A phenylalanine on a strand of the target, the ribonuclease P protein component from an unclassified Desulfuromonas, marks the site for our 94-residue minibinder. Every structure and outcome here is computed rather than measured, and real binding may differ.

Target: MSLFRSYRFPPVNRLRHRWEFMLVRENGIVFRTKYFIVYQASNDKKLKRLGITASRKIGNAVLRNHIKRLIRQFFRLNFDKLPASVDISIICKRGAASLTYAQVSSELSFLVKGNENK

Starting binder: DKSVSISLSSDDDDDDDDDKIKGPITIKLSKDDGKKRYTFIAKAGDGEEYTVTASEKLKFKAFDGFVSLLVENGLINKKQVKLLEKAFKKLRAQ

Predicted structure:
Amino acid sequence: MSLFRSYRFPPVNRLRHRWEFMLVRENGIVFRTKYFIVYQASNDKKLKRLGITASRKIGNAVLRNHIKRLIRQFFRLNFDKLPASVDISIICKRGAASLTYAQVSSELSFLVKGNENK
Amino acid sequence: DKSVSISLSSDDDDDDDDDKIKGPITIKLSKDDGKKRYTFIAKAGDGEEYTVTASEKLKFKAFDGFVSLLVENGLINKKQVKLLEKAFKKLRAQ
């Protein structure tokens, strides 16, 4: 099904530079789960931005791109439920590259539940 | 260093309740006034550990995130959230 083309993930919604990742880590709340370390910080840009780190320790390039794609899918599908002005940096831990989308969605759902009914 | 610890068990669950937990967990809420930082740790009986760390100015958002993390991962039920809220209030009163 091609519904995902209506909700593209544009570059403006991505953390790109190392200093952006470092700022989120320095100013944010740190959540440590089984498969992810998640940094979440408010920003003043009225944008929702995502950065993903998947080191070679978690798998080869195919596996690393797979988990990044699943995390971006989660972010895109839940975009409206995220806080209006937030930077999120996600570091994949050992085992993350083997997750299905359902497992990723379950593991990250805490990011969106606090805002769903506001 | 100040902290509040609680242990939660599944003995108050029944089969009619949709709020299931993964058995007993240990939760420690702590603060470090010198570093102006809060740390929340939950350790499940299977060895899984979940942590949230934030600066003092973010303590309420961090606590809300910690509760959501535990509820969404089936570590506590909604009835037990009130116990955590009381523990957090006690920690902040230090």
């Amino acid at each position: 099904m091609s519904l995902f083309r209506s909700y593209r993930f544009p570059p403006v919604n991505r953390l790109r530079h190392r200093w952006e990742f470092m700022l989120v880590r320095e100013n944010g709340i740190v959540f440590r789960t089984k498969y992810f370390i998640v940094y979440q910080a408010s920003n003043d840009k009225k944008l929702k931005r995502l950065g993903i780190t998947a080191s070679r320790k978690i798998g080869n390039a195919v596996l690393r791109n797979h988990i990044k794609r699943l995390i971006r899918q989660f972010f895109r599908l839940n975009f409206d439920k995220l806080p209006a002005s937030v930077d999120i940096s996600i570091i994949c831990k050992r085992g993350a590259a083997s997750l299905t989308y359902a497992q990723v969605s379950s593991e990250l759902s805490f990011l969106v539940k606090g805002n769903e009914n506001k | 260093d100040k902290s509040v610890s609680i242990s939660l068990s599944s003995d108050d669950d029944d089969d009619d309740d949709d709020d299931k937990i993964k058995g007993p967990i240990t939760i420690k809420l702590s603060k470090d006034d010198g570093k102006k930082r809060y740390t929340f740790i939950a350790k499940a009986g299977d060895g899984e550990e979940y942590t949230v760390t934030a600066s003092e100015k973010l303590k309420f958002k961090a606590f809300d995130g910690f509760v959501s993390l535990l509820v969404e991962n089936g570590l506590i039920n909604k009835k037990q959230v009130k116990l955590l809220e009381k523990a957090f209030k006690k920690l902040r009163a230090q």

That phenylalanine, target F31, meets binder V52. The binder's fourth strand pairs backbones with target V30 and R32, while its first helix lies against target F110. Each round modifies the reference, our best design so far.

## Round 1

Problem: Gain, loss or no change from D13S, K28R, E72K and N73H?

Solution: A predicted gain, and all four carry forward. On the binder's helix, E72 hydrogen-bonds to target S109, whereas K72 bonds to the backbone of both S109 and V112. H73 turns a marginal contact with target E107 into a hydrogen bond to its backbone, and binder S68 gains one to target F110. Donors plausibly suit these backbone carbonyls, though no substitution is isolated. Binder positions 13 and 28 make no lasting contact.

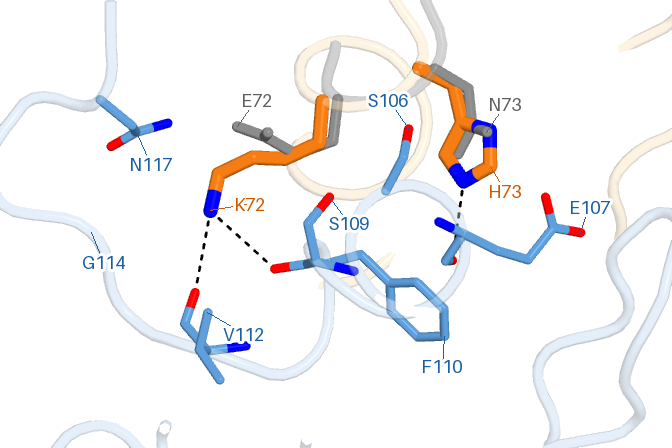
E72K and N73H near target E107, S109 and V112, with old side chains gray, new ones orange and target residues blue. Throughout, dashed lines are the polar contacts of just the one model drawn; the description keeps to bonds found in a majority of the models.

## Round 2

Problem: Is binding gained or reduced with E48Q, Y50M, A62Y and F66I?

Solution: Predicted binding is greatly reduced, with no reliable placement. In the reference, Y50 rests on target T33 and A62 on target I29, where tyrosine may be too bulky.

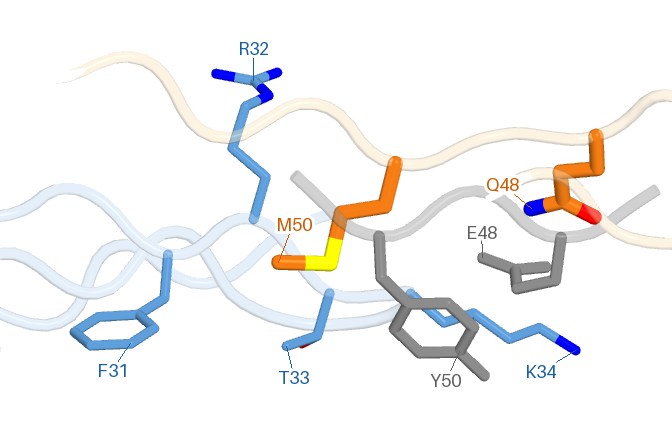
E48Q and Y50M overlaid on the reference pose, near target T33 and K34.

## Round 3

Problem: How would E48W, T53M, K61F and H73Q change engagement?

Solution: Modelled engagement weakens sharply. F61 trades a hydrogen bond with target S42 for packing on I29 and Q40. Q73 bonds to target S106 instead of E107, and bonds to target F110 and V112 disappear. Added hydrophobic contact apparently cannot compensate.

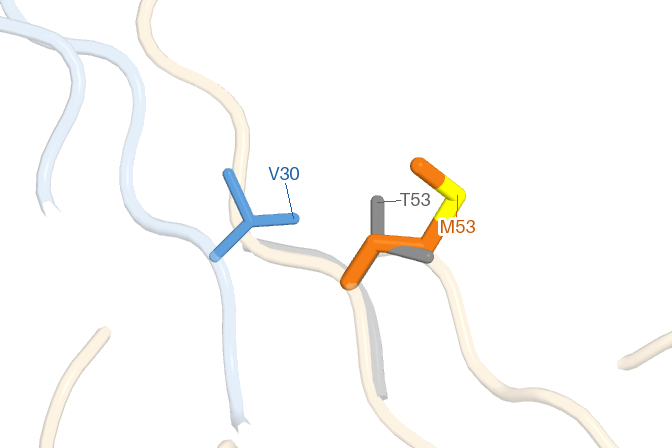
T53M beside target V30.

## Round 4

Problem: Colleagues debate whether E48L, K61E, L69G and K78R make binding poorer or stronger. Your opinion?

Solution: Far poorer, by prediction, and the pose is uncertain. Glycine removes the leucine lying against target F110 and may loosen the binder's helix.

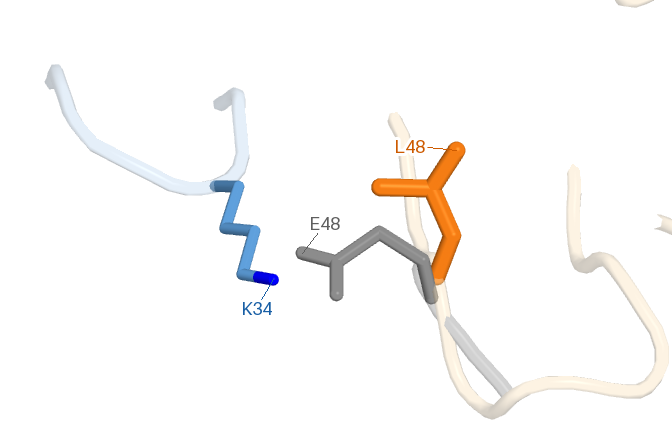
E48L overlaid on the reference pose, beside target K34.

## Round 5

Problem: How do E48R, A54P, L58M and L69F affect the bound state?

Solution: It is strongly destabilised in the model, leaving contacts unresolved. Binder A54 and L58 originally cover target I29. Proline may distort the strand, and R48 may repel target K34.

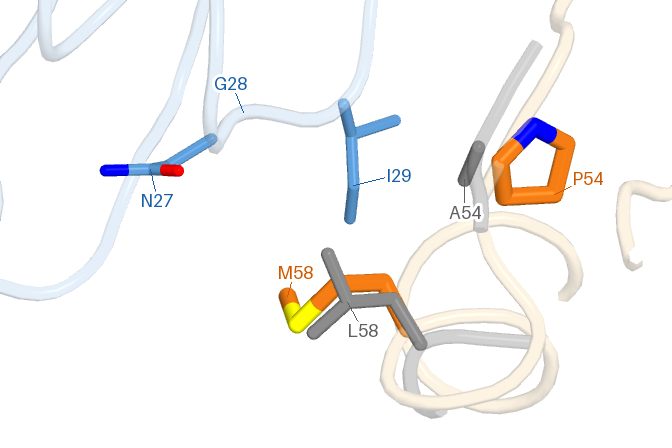
L58M and A54P overlaid on the reference pose, near target I29.

## Round 6

Problem: Gain, loss or no change from E48M, T51V, V52I and K61P?

Solution: A large predicted loss, without a dependable pose. Binder T51 and V52 normally meet target R32 and F31. Proline, lacking an amide hydrogen, may disrupt the binder's helix.

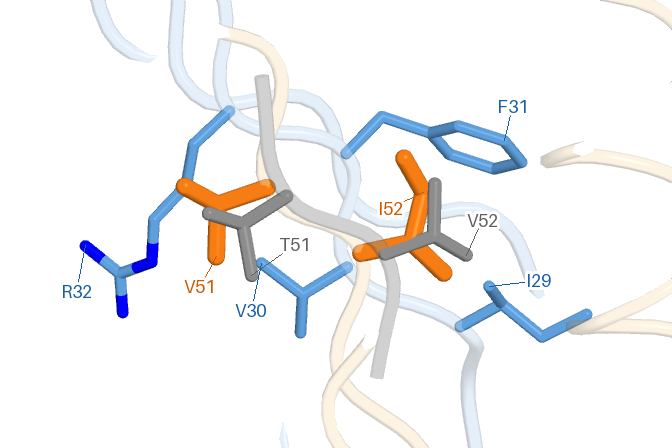
T51V and V52I near target F31 and R32.

## Round 7

Problem: Is binding gained or reduced with Y50K, V52I, L58A and K61A?

Solution: Computed binding falls steeply, and no clear arrangement emerges. Shortening the binder's loop residue L58 probably uncovers target I29, while Y50K removes the ring against target T33.

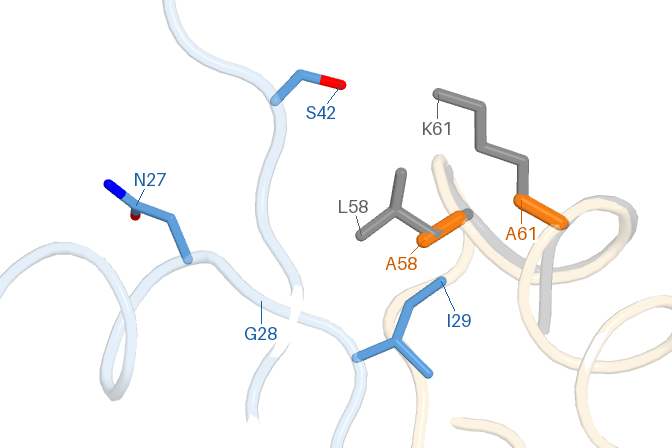
L58A and K61A overlaid on the reference pose, near target I29 and S42.

## Round 8

Problem: How would I21F, V52I, K72E and H73N change engagement?

Solution: Expected engagement is much weaker, with placement in doubt. Binder positions 72 and 73 revert, and glutamate cannot donate lysine's hydrogen bonds to the target backbone. The other substitutions may also contribute.

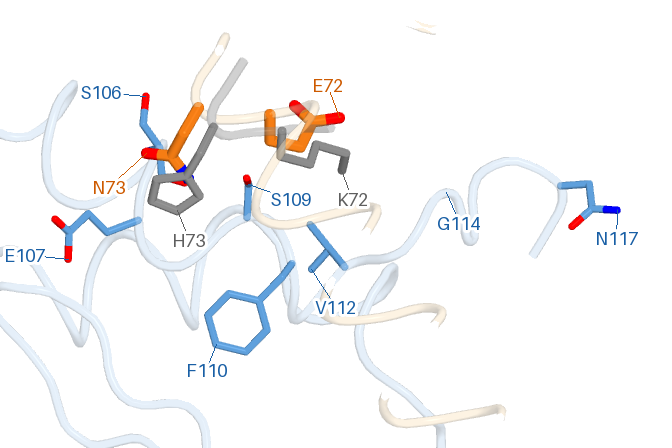
K72E and H73N near target E107, S109 and V112.

## Round 9

Problem: A colleague asks whether E48Y, A54P, G65M and L69F help or harm binding. What do you say?

Solution: They greatly harm predicted binding, and the pose is unsettled. G65 in the binder's helix just grazes target F31, so methionine may lack room.

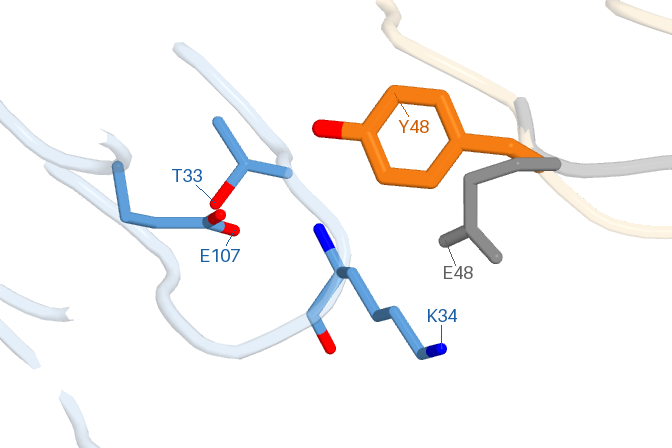
E48Y overlaid on the reference pose, near target K34.

## Round 10

Problem: What do E49H, V52A, A62F and F66M do to the bound state?

Solution: The modelled complex is severely destabilised, its geometry unclear. A52 offers target F31 less surface than valine does, while F62 may crowd target I29.

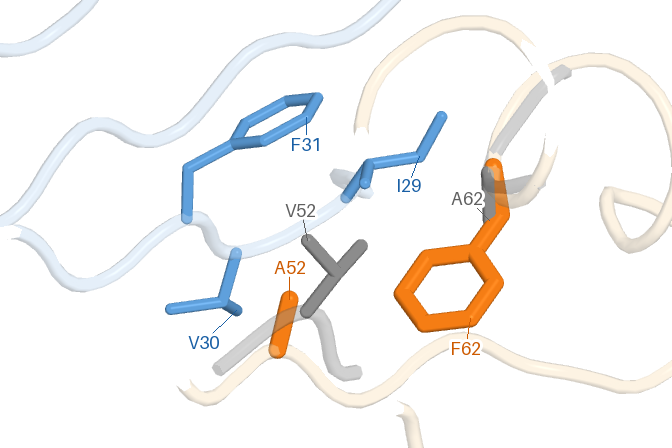
V52A and A62F overlaid on the reference pose, near target I29 and F31.

## Round 11

Problem: Gain, loss or no change from D46N, T53E, K61Q and S68T?

Solution: A predicted gain, and all four join the reference. E53 keeps threonine's backbone pairing with target V30 and adds a salt bridge to target R32. Binder K72 now also bonds to target G114's backbone. These additions may outweigh two lost hydrogen bonds: Q61 releases target S42, and T68 simply leans on target F110. Binder position 46 has no stable contact either way.

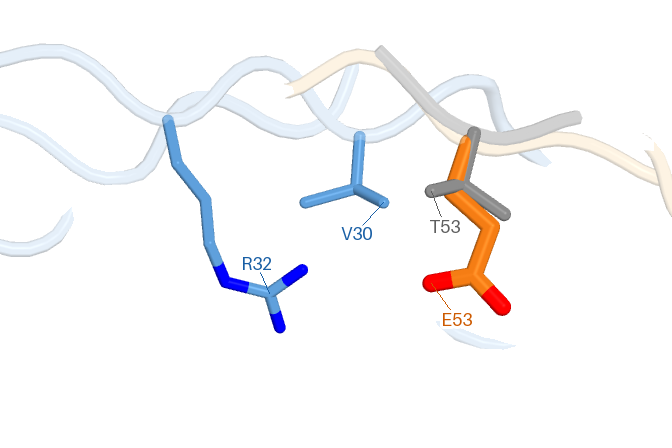
T53E beside target V30 and R32.

## Round 12

Problem: Is binding gained or reduced with E49P, Y50E, F66V and L69F?

Solution: Much reduced, the prediction says, offering no trustworthy pose. Proline may bend the binder's pairing strand just where Y50E removes aromatic packing against target T33.

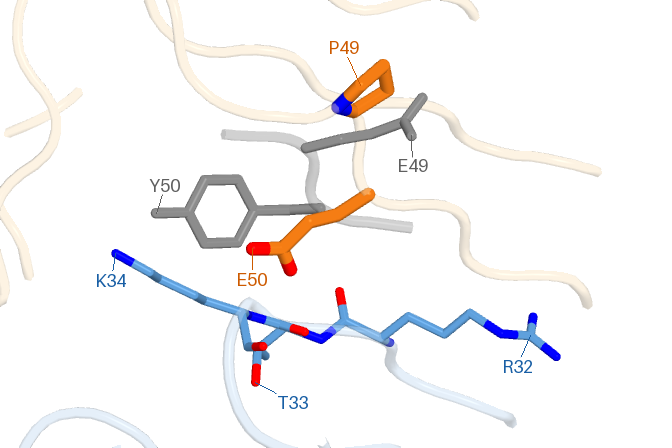
Y50E and E49P overlaid on the reference pose, near target R32 and T33.

## Round 13

Problem: How would E48D, L58M, G65R and L69R change engagement?

Solution: Computed engagement drops heavily, and the new contacts are unknown. Both arginines would bring bulk and charge toward target F31 and F110, probably a poor match for those nonpolar rings.

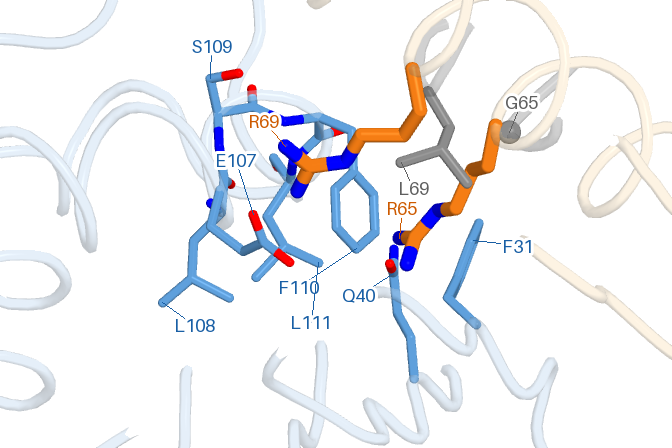
L69R and G65R overlaid on the reference pose, near target F31 and F110.

## Round 14

Problem: Colleagues disagree about binding with E48D, E53V, L58I and L69F. Stronger or poorer?

Solution: Far poorer in the model. The shorter D48 loses the salt bridge to target K34, and V53 loses that to target R32. F69 shifts from target F110 to F31 and E107, while binder K72 lets go of the backbone at target S109 and V112.

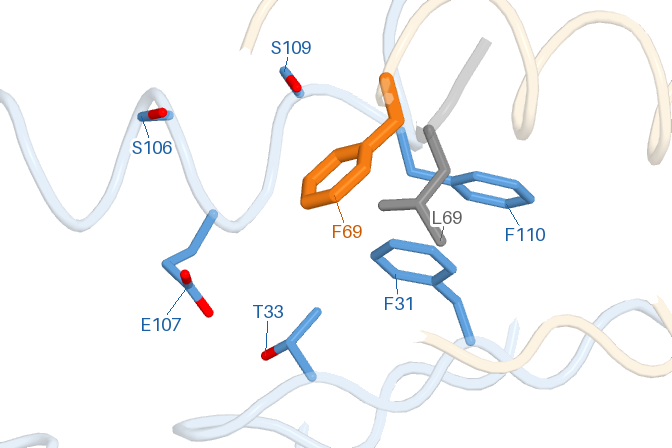
L69F among target F31, E107 and F110.

## Round 15

Problem: How would you characterise the bound state with Y50Q, T51F, K72N and H73E?

Solution: It is predicted to be destabilised, though less drastically. N72 bonds only to target S109, E73 scarcely reaches target E107, and Q50 only brushes target T33. F51 preserves backbone pairing with target R32, perhaps limiting the damage.

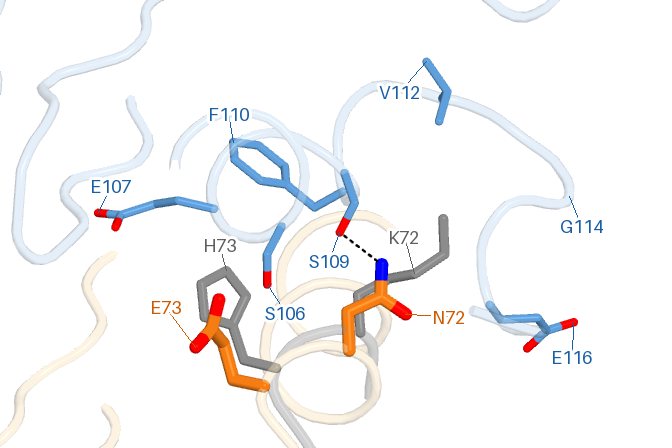
K72N and H73E near target E107, S109 and V112.

## Round 16

Problem: Gain, loss or no change from T51W, E53M, L58Y and A62L?

Solution: A large computed loss, with no convincing placement. M53 cannot form a salt bridge with target R32, and larger side chains may overfill the space around target I29.

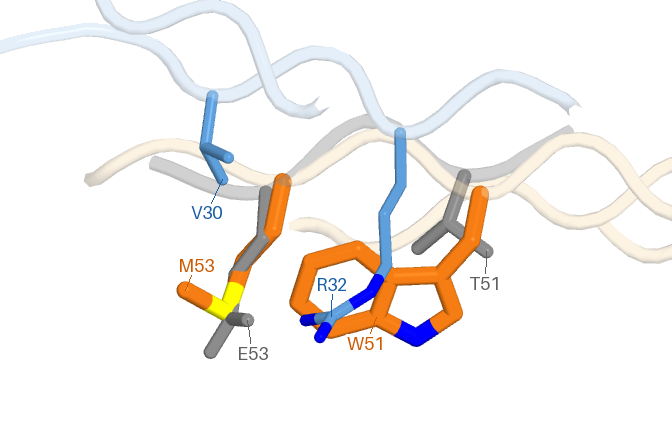
T51W and E53M beside target V30 and R32.

## Round 17

Problem: Is binding gained or reduced with E53M, G65D, F66Q and L69E?

Solution: Expected binding is sharply reduced, and the pose is doubtful. Besides losing the charge opposite target R32, the binder would have to bury carboxylates near target F31 and F110, which is likely costly.

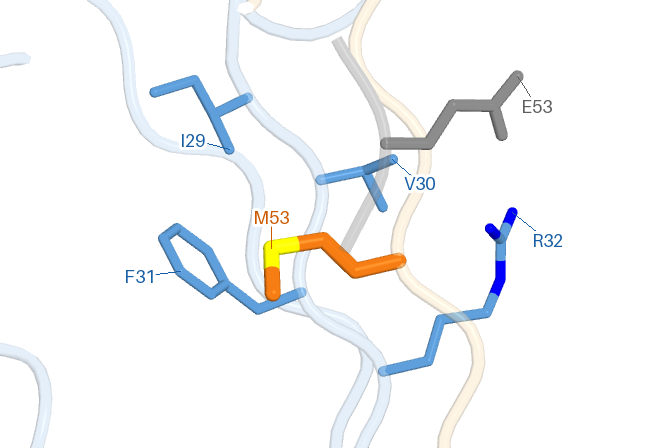
E53M overlaid on the reference pose, near target V30 and R32.

## Round 18

Problem: How would Y50L, V52L, G65R and L69R change engagement?

Solution: Predicted engagement weakens greatly, leaving no definite arrangement. The arginines of round 13 recur with different companions, again suggesting that the target's aromatic patch disfavors them.

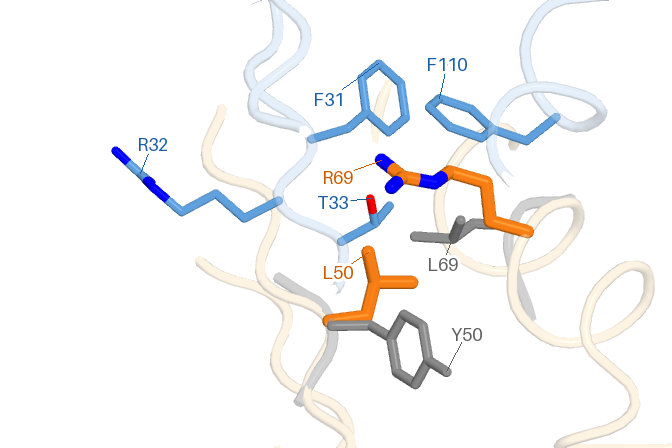
L69R and Y50L overlaid on the reference pose, near target T33 and F110.

## Round 19

Problem: A colleague wants your opinion of E48D, E53Y, L58M and K72R. Is binding poorer or stronger?

Solution: Much poorer, as modelled. Y53 rests on target V30 but forfeits the salt bridge to R32, and R72 misses target G114's backbone. D48 still bridges to target K34 and M58 still meets target I29, so those two look less responsible.

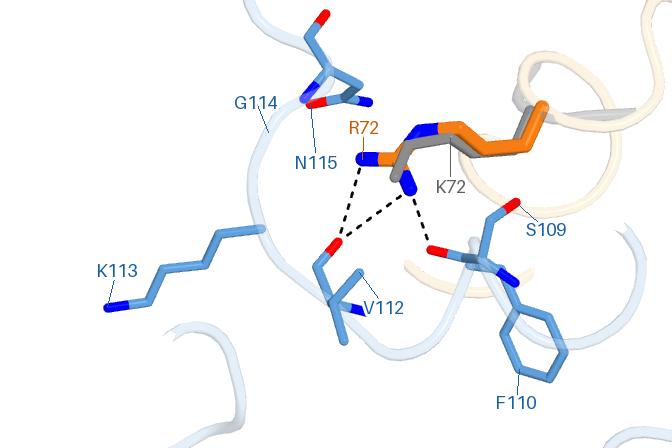
K72R near target S109, V112 and G114.

## What the target wants

The best design comes from round 11 and includes round 1's substitutions. It is predicted to bind far better than the start.

Final binder: DKSVSISLSSDDSDDDDDDKIKGPITIRLSKDDGKKRYTFIAKAGNGEEYTVEASEKLKFQAFDGFVTLLVKHGLINKKQVKLLEKAFKKLRAQ

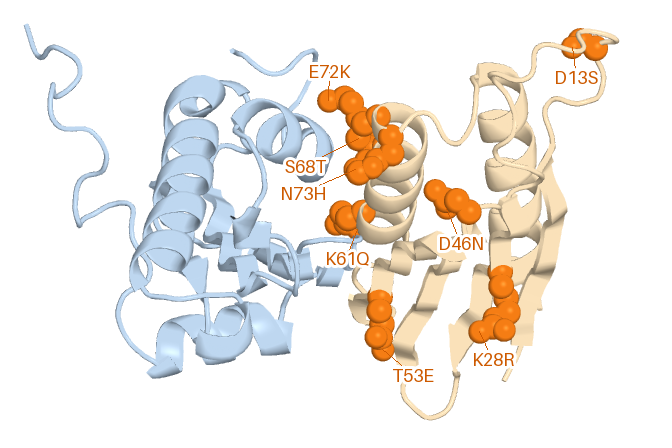
The final complex, with the target pale blue, the binder pale orange and side chains changed from the start as orange spheres.

The predictions favor a binder strand whose positions 51 and 53 pair with target R32 and V30, with glutamates at 48 and 53 facing target K34 and R32. They favor keeping Y50 against target T33, V52 against target F31, and A54, L58 and A62 around target I29. On the binder's helix, they favor T68 and L69 against target F110, with the donors K72 and H73 reaching the target backbone.

They disfavor prolines in the binder's pairing strand or first helix, bulk at 62 and 65, and charge facing the target's two phenylalanines. Because substitutions always arrive in groups, each preference remains an inference.